Researcher: An arginine on a helix of our target, a STAS domain-containing protein from Pseudomonadota, faces aspartates on a nanobody binder.

The target is: MISCDGDRCTLQGPLTMDNVVAVLDEGSRLLPTGPRIVVDLAGVTEVDSAAVSLLLEWRRTAQRSGRKVEFANLSANLKSLAALYGVSDLLGG

The starting binder, our first lead, is: QVQLVESGGGMVQPGGSLRLSCAASGFTSDDYYESWVRRAPGKGPEWVSTIDSYDGETYYADSVKGRFTISRDNAKNTLYLQMNSLKPEDTALYYCARLDLYLPSLGPDLHWGQGTQVTVSS

Here is the predicted structure of the unmutated complex.
């Protein structure tokens, strides 16, 4: 699901209620610990509200440690879900 | 069982005020976002305001900035929306919504109330 090269990670496949806990666990092992990382969502196919919660959880975890996580290439569906919750600005848009 | 229950809607004249309440029960996470979303007749959902449980930071749609105030009472587990200077375009069914961040304990479900009607007569 997650592949990282330096401070840039790529997610691939679905990100839904069915797998979000496994993806959160994978991120705890694979996400870099540098001051700023980018998570590229171009490869994410299917999303539901679980995807929004996961991204916000990663953002919160980084926030607690003084680090930044940026998200790139959000799909139209993910942007719509983020807008419905009023968190578009937190996820970059 | 998790539950969100909205109240406080009603009819008001333009320029009037209302305070909406959303009582939450059954939730166990202390890391969440709570939002007000409204649906006007014949329109899709429109985000109104959000509060972050972590630091209490608040966010508003441009159409309501300066007129509406989101807040919550943690002891009562209740979300509020103070609506001042109401306009006819604020007429809608108002829902509260909650997004929990602690995925392992609750799962990542969107939780919505049934809504409370606000009607601004003009």
């Amino acid at each position: 699901m997650i592949s990282c090269d330096g401070d840039r990670c790529t997610l691939q496949g679905p990100l839904t209620m069915d797998n979000v806990v496994a993806v959160l666990d994978e991120g705890s092992r694979l996400l870099p610990t540098g001051p700023r990382i980018v998570v590229d969502l171009a490869g994410v196919t299917e999303v539901d509200s679980a995807a929004v919660s996961l991204l916000l959880e990663w953002r919160r975890t980084a926030q607690r440690s003084g680090r930044k996580v940026e998200f790139a290439n959000l799909s139209a569906n993910l942007k719509s879900l983020a807008a419905l919750y009023g968190v578009s600005d937190l996820l970059g848009g | 069982q998790v539950q969100l229950v909205e109240s406080g809607g009603g009819m008001v004249q333009p320029g009037g005020s209302l305070r909406l309440s959303c009582a939450a029960s059954g939730f166990t996470s202390d890391d969440y976002y709570e939002s007000w979303v409204r649906r006007a007749p014949g329109k899709g959902p429109e985000w109104v305001s959000t509060i972050d449980s972590y630091d209490g930071e608040t966010y508003y749609a441009d159409s309501v900035k300066g007129r509406f105030t989101i807040s919550r009472d943690n002891a009562k587990n209740t979300l509020y929306l103070q609506m001042n200077s109401l306009k006819p375009e604020d007429t809608a069914l108002y829902y509260c919504a909650r997004l929990d961040l602690y995925l392992p304990s609750l799962g990542p479900d969107l939780h919505w109330g049934q809504g409370t009607q606000v009607t601004v007569s003009s």

What surrounds that arginine?

Modeller: That is target R60, salt-bridged to binder D31 and D52. Beside it, target L56, Y85, V87 and L90 offer a largely hydrophobic surface. All structures and outcomes here are computed, and none rests on measured binding.

Researcher: Binder Y54, in CDR2, lies against target R60, Q63 and R64. Is binding impaired by Y54V?

Modeller: Yes, it is predicted to be impaired. Valine keeps only R60, probably lacking the ring's reach, although binder P108 gains contact with target S53.

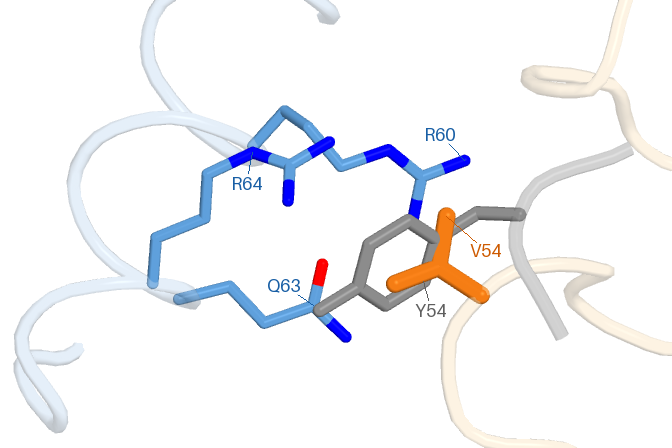
Y54V beside target R60, Q63 and R64, with the old side chain gray, the new one orange and target residues blue. In every panel, a dashed line is a polar contact in that particular model; a bond that most other predictions lack is treated as absent in the text.

Researcher: Binder Y59, also in CDR2, rests on target L90. How would you describe the impact of Y54T/Y59E?

Modeller: Strongly negative, the predictions suggest. No reliable pose emerges. Losing both aromatic surfaces may be responsible, but the substitutions can't be judged separately.

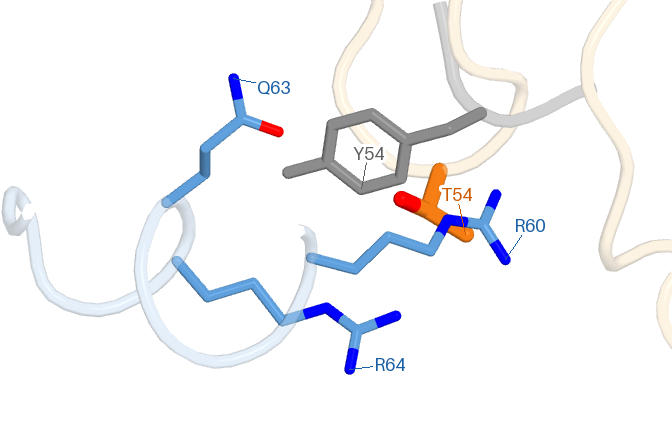
Y54T with target R60, Q63 and R64.

Researcher: D52N alters the CDR2 aspartate that pairs with target R60. Does it leave binding better or worse than the current lead?

Modeller: Far worse, as modelled, with no dependable placement. Asparagine is similar in size but neutral, which points to the charge as what matters.

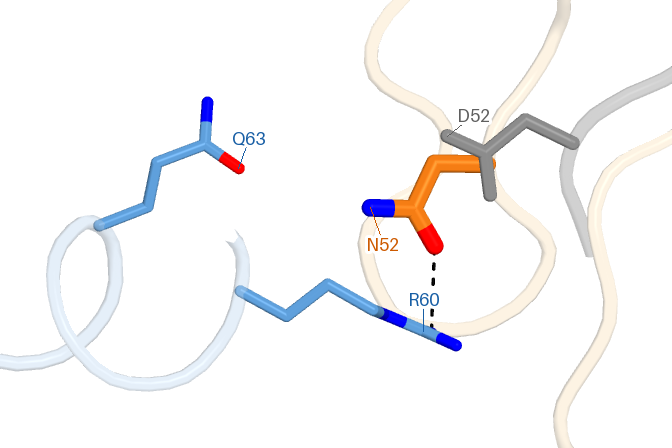
D52N with target R60 and Q63.

Researcher: Binder L101, in CDR3, sits against target L56. What's the likely effect of L101D?

Modeller: A predicted loss in binding. The pose is uncertain, but a carboxylate probably suits neither that leucine nor the target's nearby acidic E57.

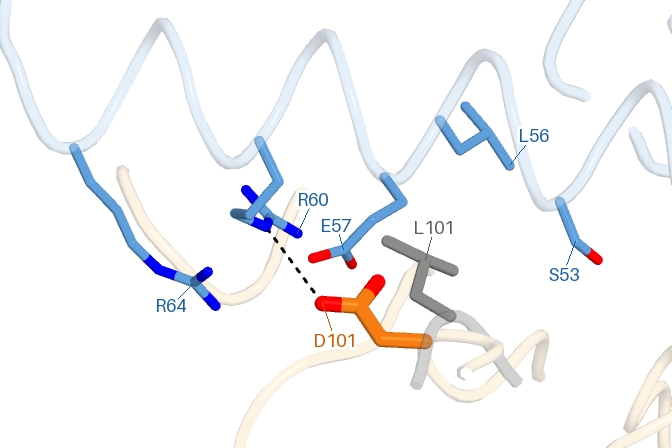
L101D with target S53, L56, E57, R60 and R64.

Researcher: Y54Q/P108W replaces the tyrosine over target R60 and a CDR3 proline that grazes target S49 and S53. Does it improve or worsen binding?

Modeller: It is expected to worsen it greatly, and the binder can't be placed reliably. The lost tyrosine ring, tryptophan's bulk or a loosened loop could each contribute.

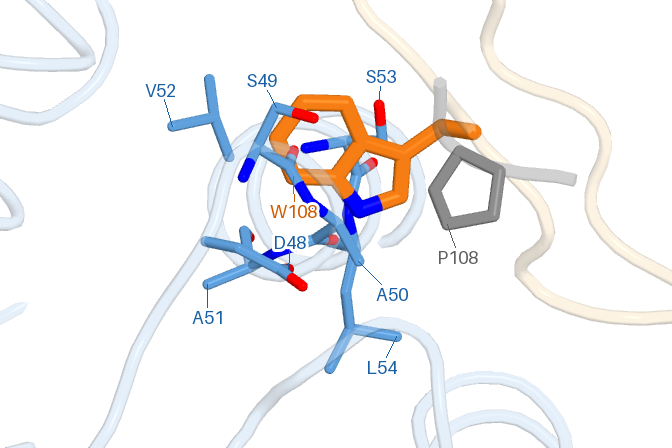
P108W, laid onto the earlier pose, with target residues including S49, A50 and S53.

Researcher: Back at the salt bridge to target R60, is binding impaired by D52T?

Modeller: Yes, severely in the prediction, which gives no trustworthy pose. Threonine, like asparagine, can hydrogen-bond but lacks charge, so polarity alone seems insufficient.

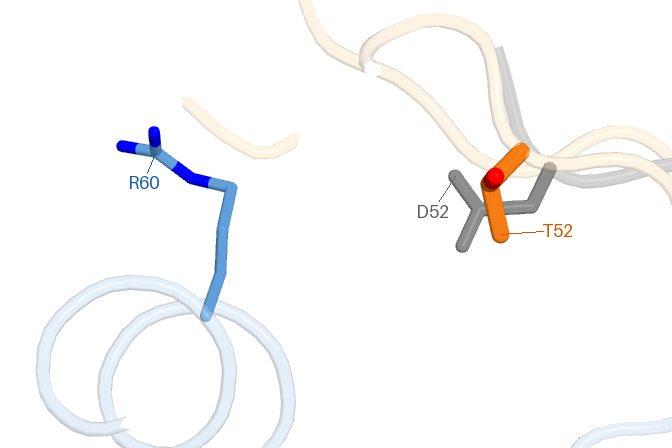
D52T with target R60.

Researcher: Binder Y33, in CDR1, contacts target L56, V87 and L90, while L99, in CDR3, meets target Y85. What impact does Y33F/L99V have?

Modeller: Negligible, by prediction, so the starting design remains the current lead. F33 trades target V87 for R60, and V99 adds target L56. Binder A97 and W112 reach target Y85, and binder L110 reaches target S49. Extra contacts evidently needn't mean a gain.

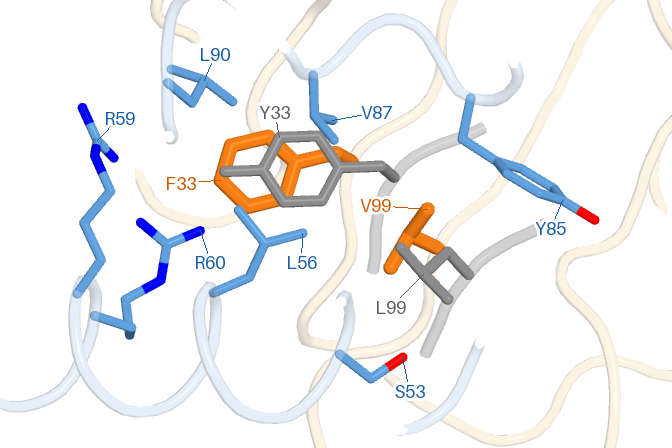
Y33F/L99V with target residues including L56, R60, Y85, V87 and L90.

Researcher: Y54K/P108V again changes the ring over target R60 and the proline near target S49 and S53. Is binding better or worse?

Modeller: Predicted to be much worse, with no settled pose. Lysine may be repelled by target R60 and R64, though the proline's removal could also matter.

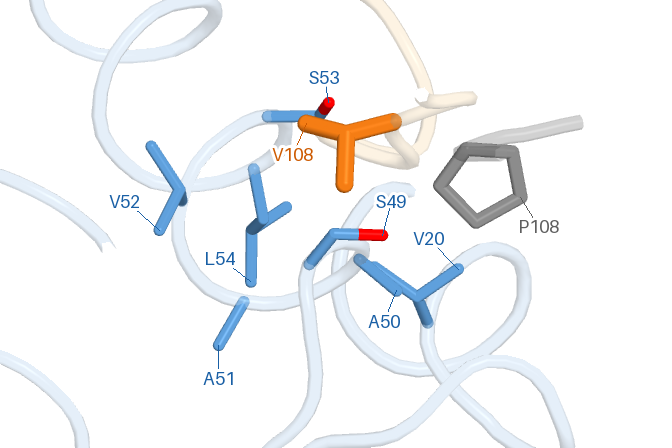
P108V, laid onto the earlier pose, with target residues including V20, S49 and S53.

Researcher: What's the likely effect of Y33F alone, at the ring touching target L56, V87 and L90?

Modeller: A predicted gain, making this the current lead. The same contacts remain, so they don't explain it; perhaps this greasy patch prefers a ring without a hydroxyl. It also suggests that L99V offsets the benefit in the paired design.

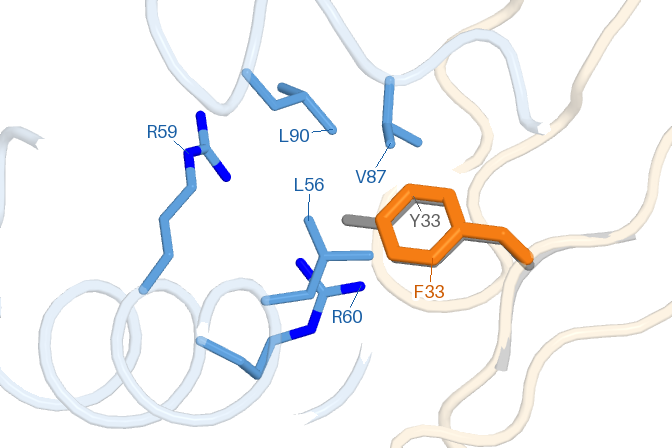
Y33F with target L56, R59, R60, V87 and L90.

Researcher: Binder Y59 leans on target L90, and A97, at the base of CDR3, has no consistent partner. Does Y59M/A97I improve or worsen binding?

Modeller: It improves predicted binding, and both substitutions join the current lead. M59 only brushes target G86, while I97 meets target Y85. Binder L99 and the D100 backbone engage target S53, and binder Y54 loses target R64. Isoleucine may fill a gap, but neither substitution is tested alone.

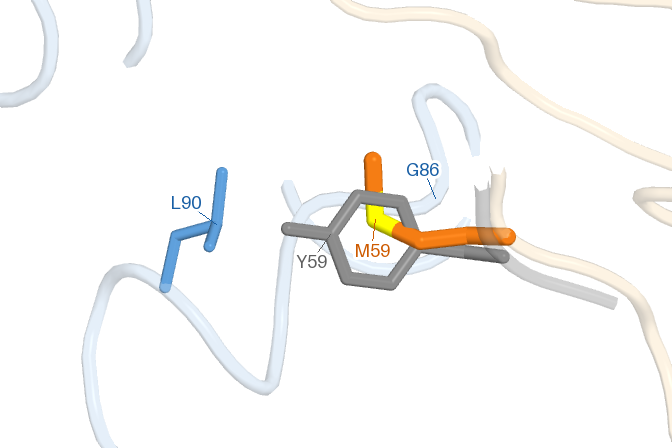
Y59M with target G86 and L90.

Researcher: Binder L101 now touches target L56 and R60, and P108 skims target M17 and S49. Is binding impaired by L101F/P108V?

Modeller: Yes, heavily, as computed, and no credible pose results. Phenylalanine might crowd the helix, or valine might relax a turn that proline holds.

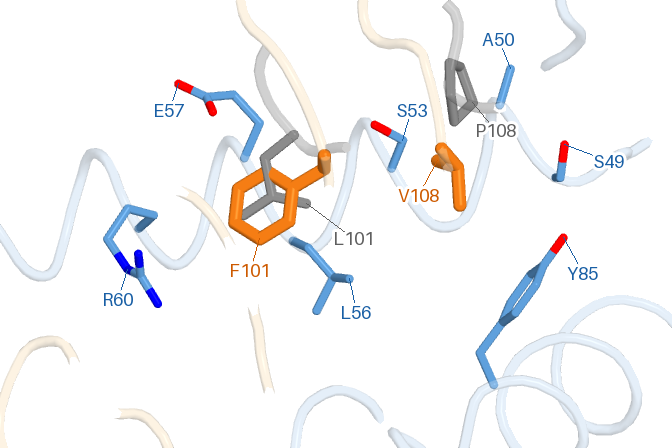
L101F/P108V with target residues including S49, S53, L56 and R60.

Researcher: Binder R98, in CDR3, makes only glancing contact with target Y85. How would you describe the impact of R98S?

Modeller: Positive, the predictions say, so it enters the current lead. Serine hardly touches Y85 either. However, binder L99 gains target S49 and binder L103 gains target V20 and S53, while binder L101 loses target R60. Removing a long, charged side chain may let the loop settle differently.

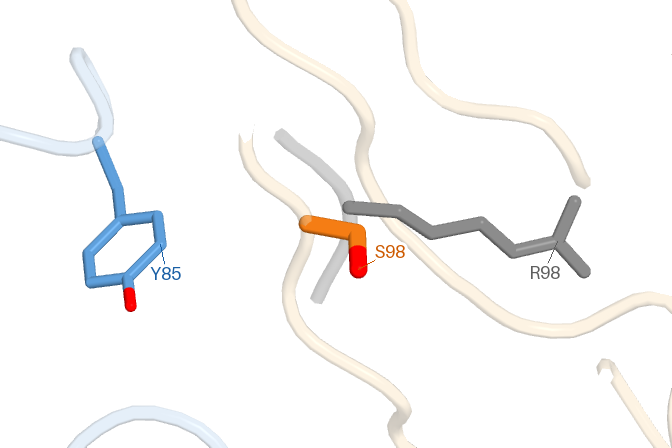
R98S with target Y85.

Researcher: In CDR3, L101 now lies against target L56 and E57, and L110 against target Y85. Does L101A/L110F leave binding better or worse?

Modeller: Far worse, by prediction. A101 merely grazes target S53 and E57, while F110 keeps Y85 and adds target S49. Binder L99 gains target L56, but binder L106 leaves target A50. Alanine is plausibly too short, though phenylalanine may also disturb the loop.

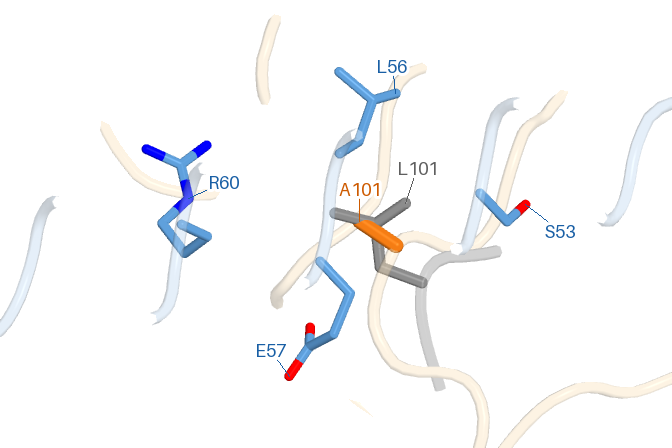
L101A with target S53, L56, E57 and R60.

Researcher: Binder Y54 rests on target R60, and L103, in CDR3, nestles among target V20, L24, S53 and L54. What's the likely effect of Y54I/L103P?

Modeller: A large predicted loss. I54 retains R60, but P103 has no lasting contact, even as binder Y102 and P104 pick up target L24 and V20, respectively. Losing leucine from that hydrophobic patch is a plausible cause, though not an isolated one.

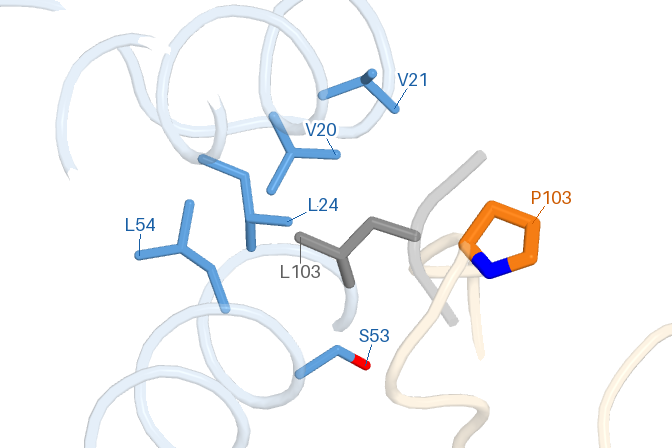
L103P with target V20, V21, L24, S53 and L54.

Researcher: Binder P104, in CDR3, just reaches target V21, and L110 contacts target Y85. Can you tell me whether P104Q/L110M improves or worsens binding?

Modeller: Neither; it looks neutral in the prediction and isn't kept. Q104 sits more fully on V21, while M110 only brushes target S49 and Y85. A gain and a loss may cancel.

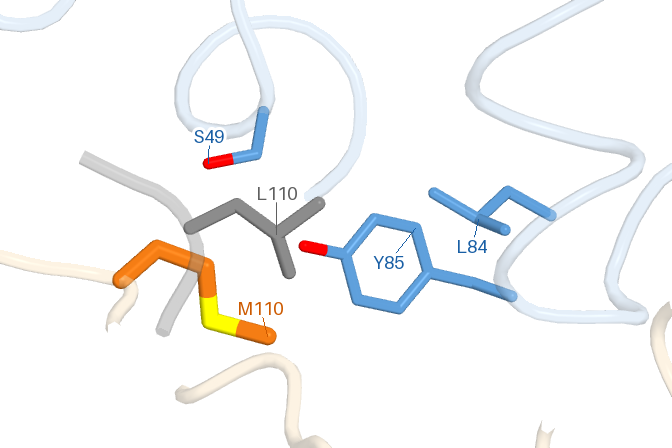
L110M with target S49, L84 and Y85.

Researcher: Binder F33 covers target L56, V87 and L90, and P108 lightly touches target M17. Is binding impaired by F33Y/P108V?

Modeller: Yes, modelled binding falls sharply. Those contacts persist and Y33 even hydrogen-bonds to target R60, so contacts don't explain it. Restoring the hydroxyl reverses an earlier gain, and losing proline may add to the cost.

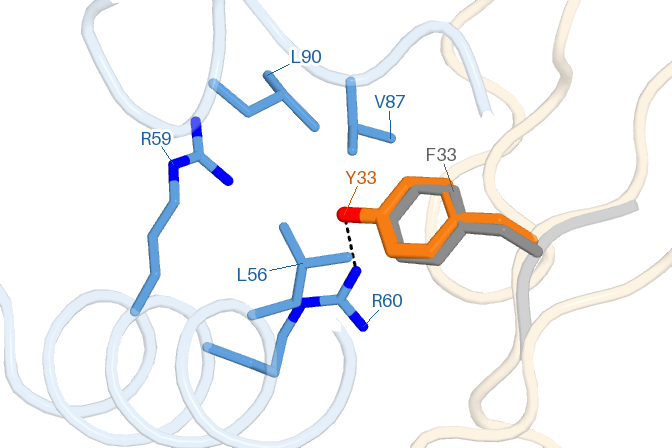
F33Y with target L56, R59, R60, V87 and L90.

Researcher: How would you describe the impact of L110I, at the leucine against target Y85?

Modeller: Very negative, as predicted. I110 keeps Y85 and adds target S49; binder Y54 gains target Q63, and binder P108 gains target V20 and S53. But binder L99 loses target S49 and V52, and binder D100 loses its backbone hydrogen bond to S53. Branching nearer the backbone may distort CDR3.

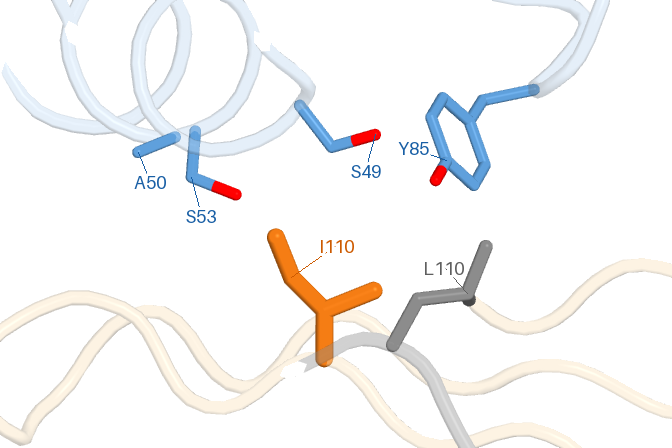
L110I, with the old binder laid onto the new pose, beside target S49, A50, S53 and Y85.

Researcher: Binder L106, in CDR3, sits on target A50. Tell me whether L106P binds better or worse than the current lead.

Modeller: Much worse, the predictions indicate. The pose shifts, P106 only skims target S49, and binder L103 comes away from target V20, L24 and S53. Proline's restricted backbone probably reshapes the loop.

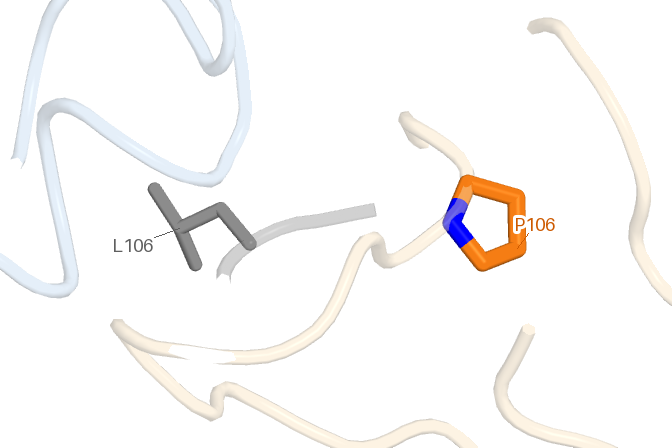
L106P, with the old binder laid onto the new pose and no target residue close enough to draw.

Researcher: Binder Y54 contacts target R60, and D100, in CDR3, makes a backbone hydrogen bond to target S53. What's the likely effect of Y54D/D100Y?

Modeller: A steep loss in computed binding. Both interactions survive, but binder L99 loses target S49 and V52, and binder L103 loses target V20. The bulky Y100 may displace the loop, or the missing ring at binder position 54 may matter.

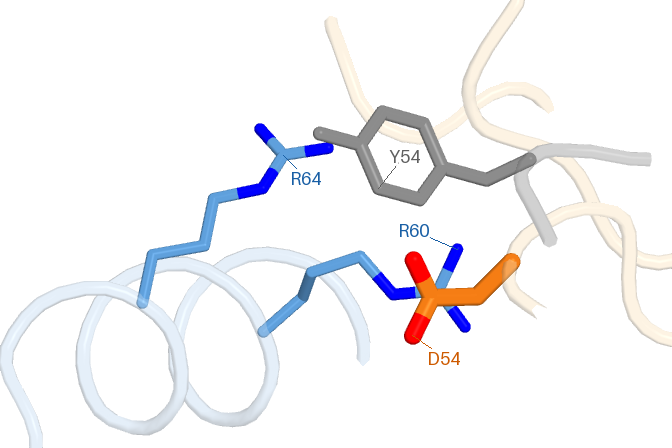
Y54D with target R60 and R64.

Researcher: Which design is best overall?

Modeller: The one carrying Y33F/Y59M/A97I/R98S, predicted to bind far better than the start, with a confidently modelled interface.

Its sequence is: QVQLVESGGGMVQPGGSLRLSCAASGFTSDDYFESWVRRAPGKGPEWVSTIDSYDGETMYADSVKGRFTISRDNAKNTLYLQMNSLKPEDTALYYCISLDLYLPSLGPDLHWGQGTQVTVSS

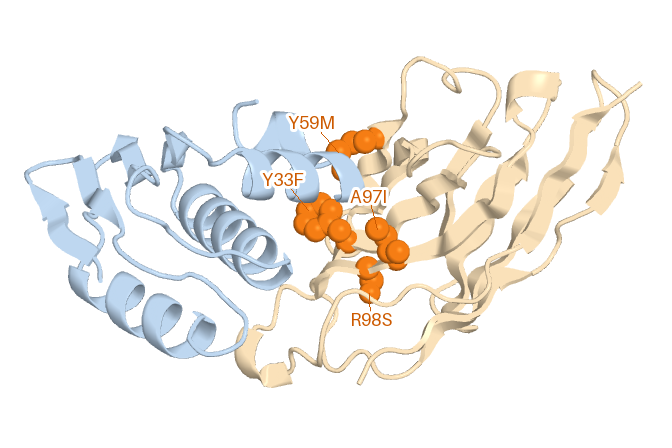
The whole final complex, with the target pale blue, the binder pale orange and side chains that differ from the start as orange spheres.

Researcher: So what does this target want from a binder?

Modeller: Around target R60, the predictions favor negative charge at binder position 52, accompanied by D31's salt bridges and tyrosine at 54. Every design replacing that tyrosine fares worse, though only valine is tested alone. Against target L56, V87 and L90, they favor phenylalanine over tyrosine at binder position 33.

In CDR3, they favor a small residue at 98 amid aliphatic side chains. Binder I97, L99 and L110 surround target Y85, while binder L101 covers target L56, L103 covers target V20, L24 and L54, and L106 covers target A50. The binder's framework residues V37, P45, W47 and W112 enclose target L84. Hydrogen bonds join binder S35 and T50 to the backbone of target Y85, and the binder's D100 backbone to target S53.

The predictions argue against neutralizing binder D52, or placing aspartate at 101, proline at 106 or isoleucine at 110. Resizing binder L101, putting proline at 103 and replacing P108 also look risky, though that evidence comes only from paired substitutions.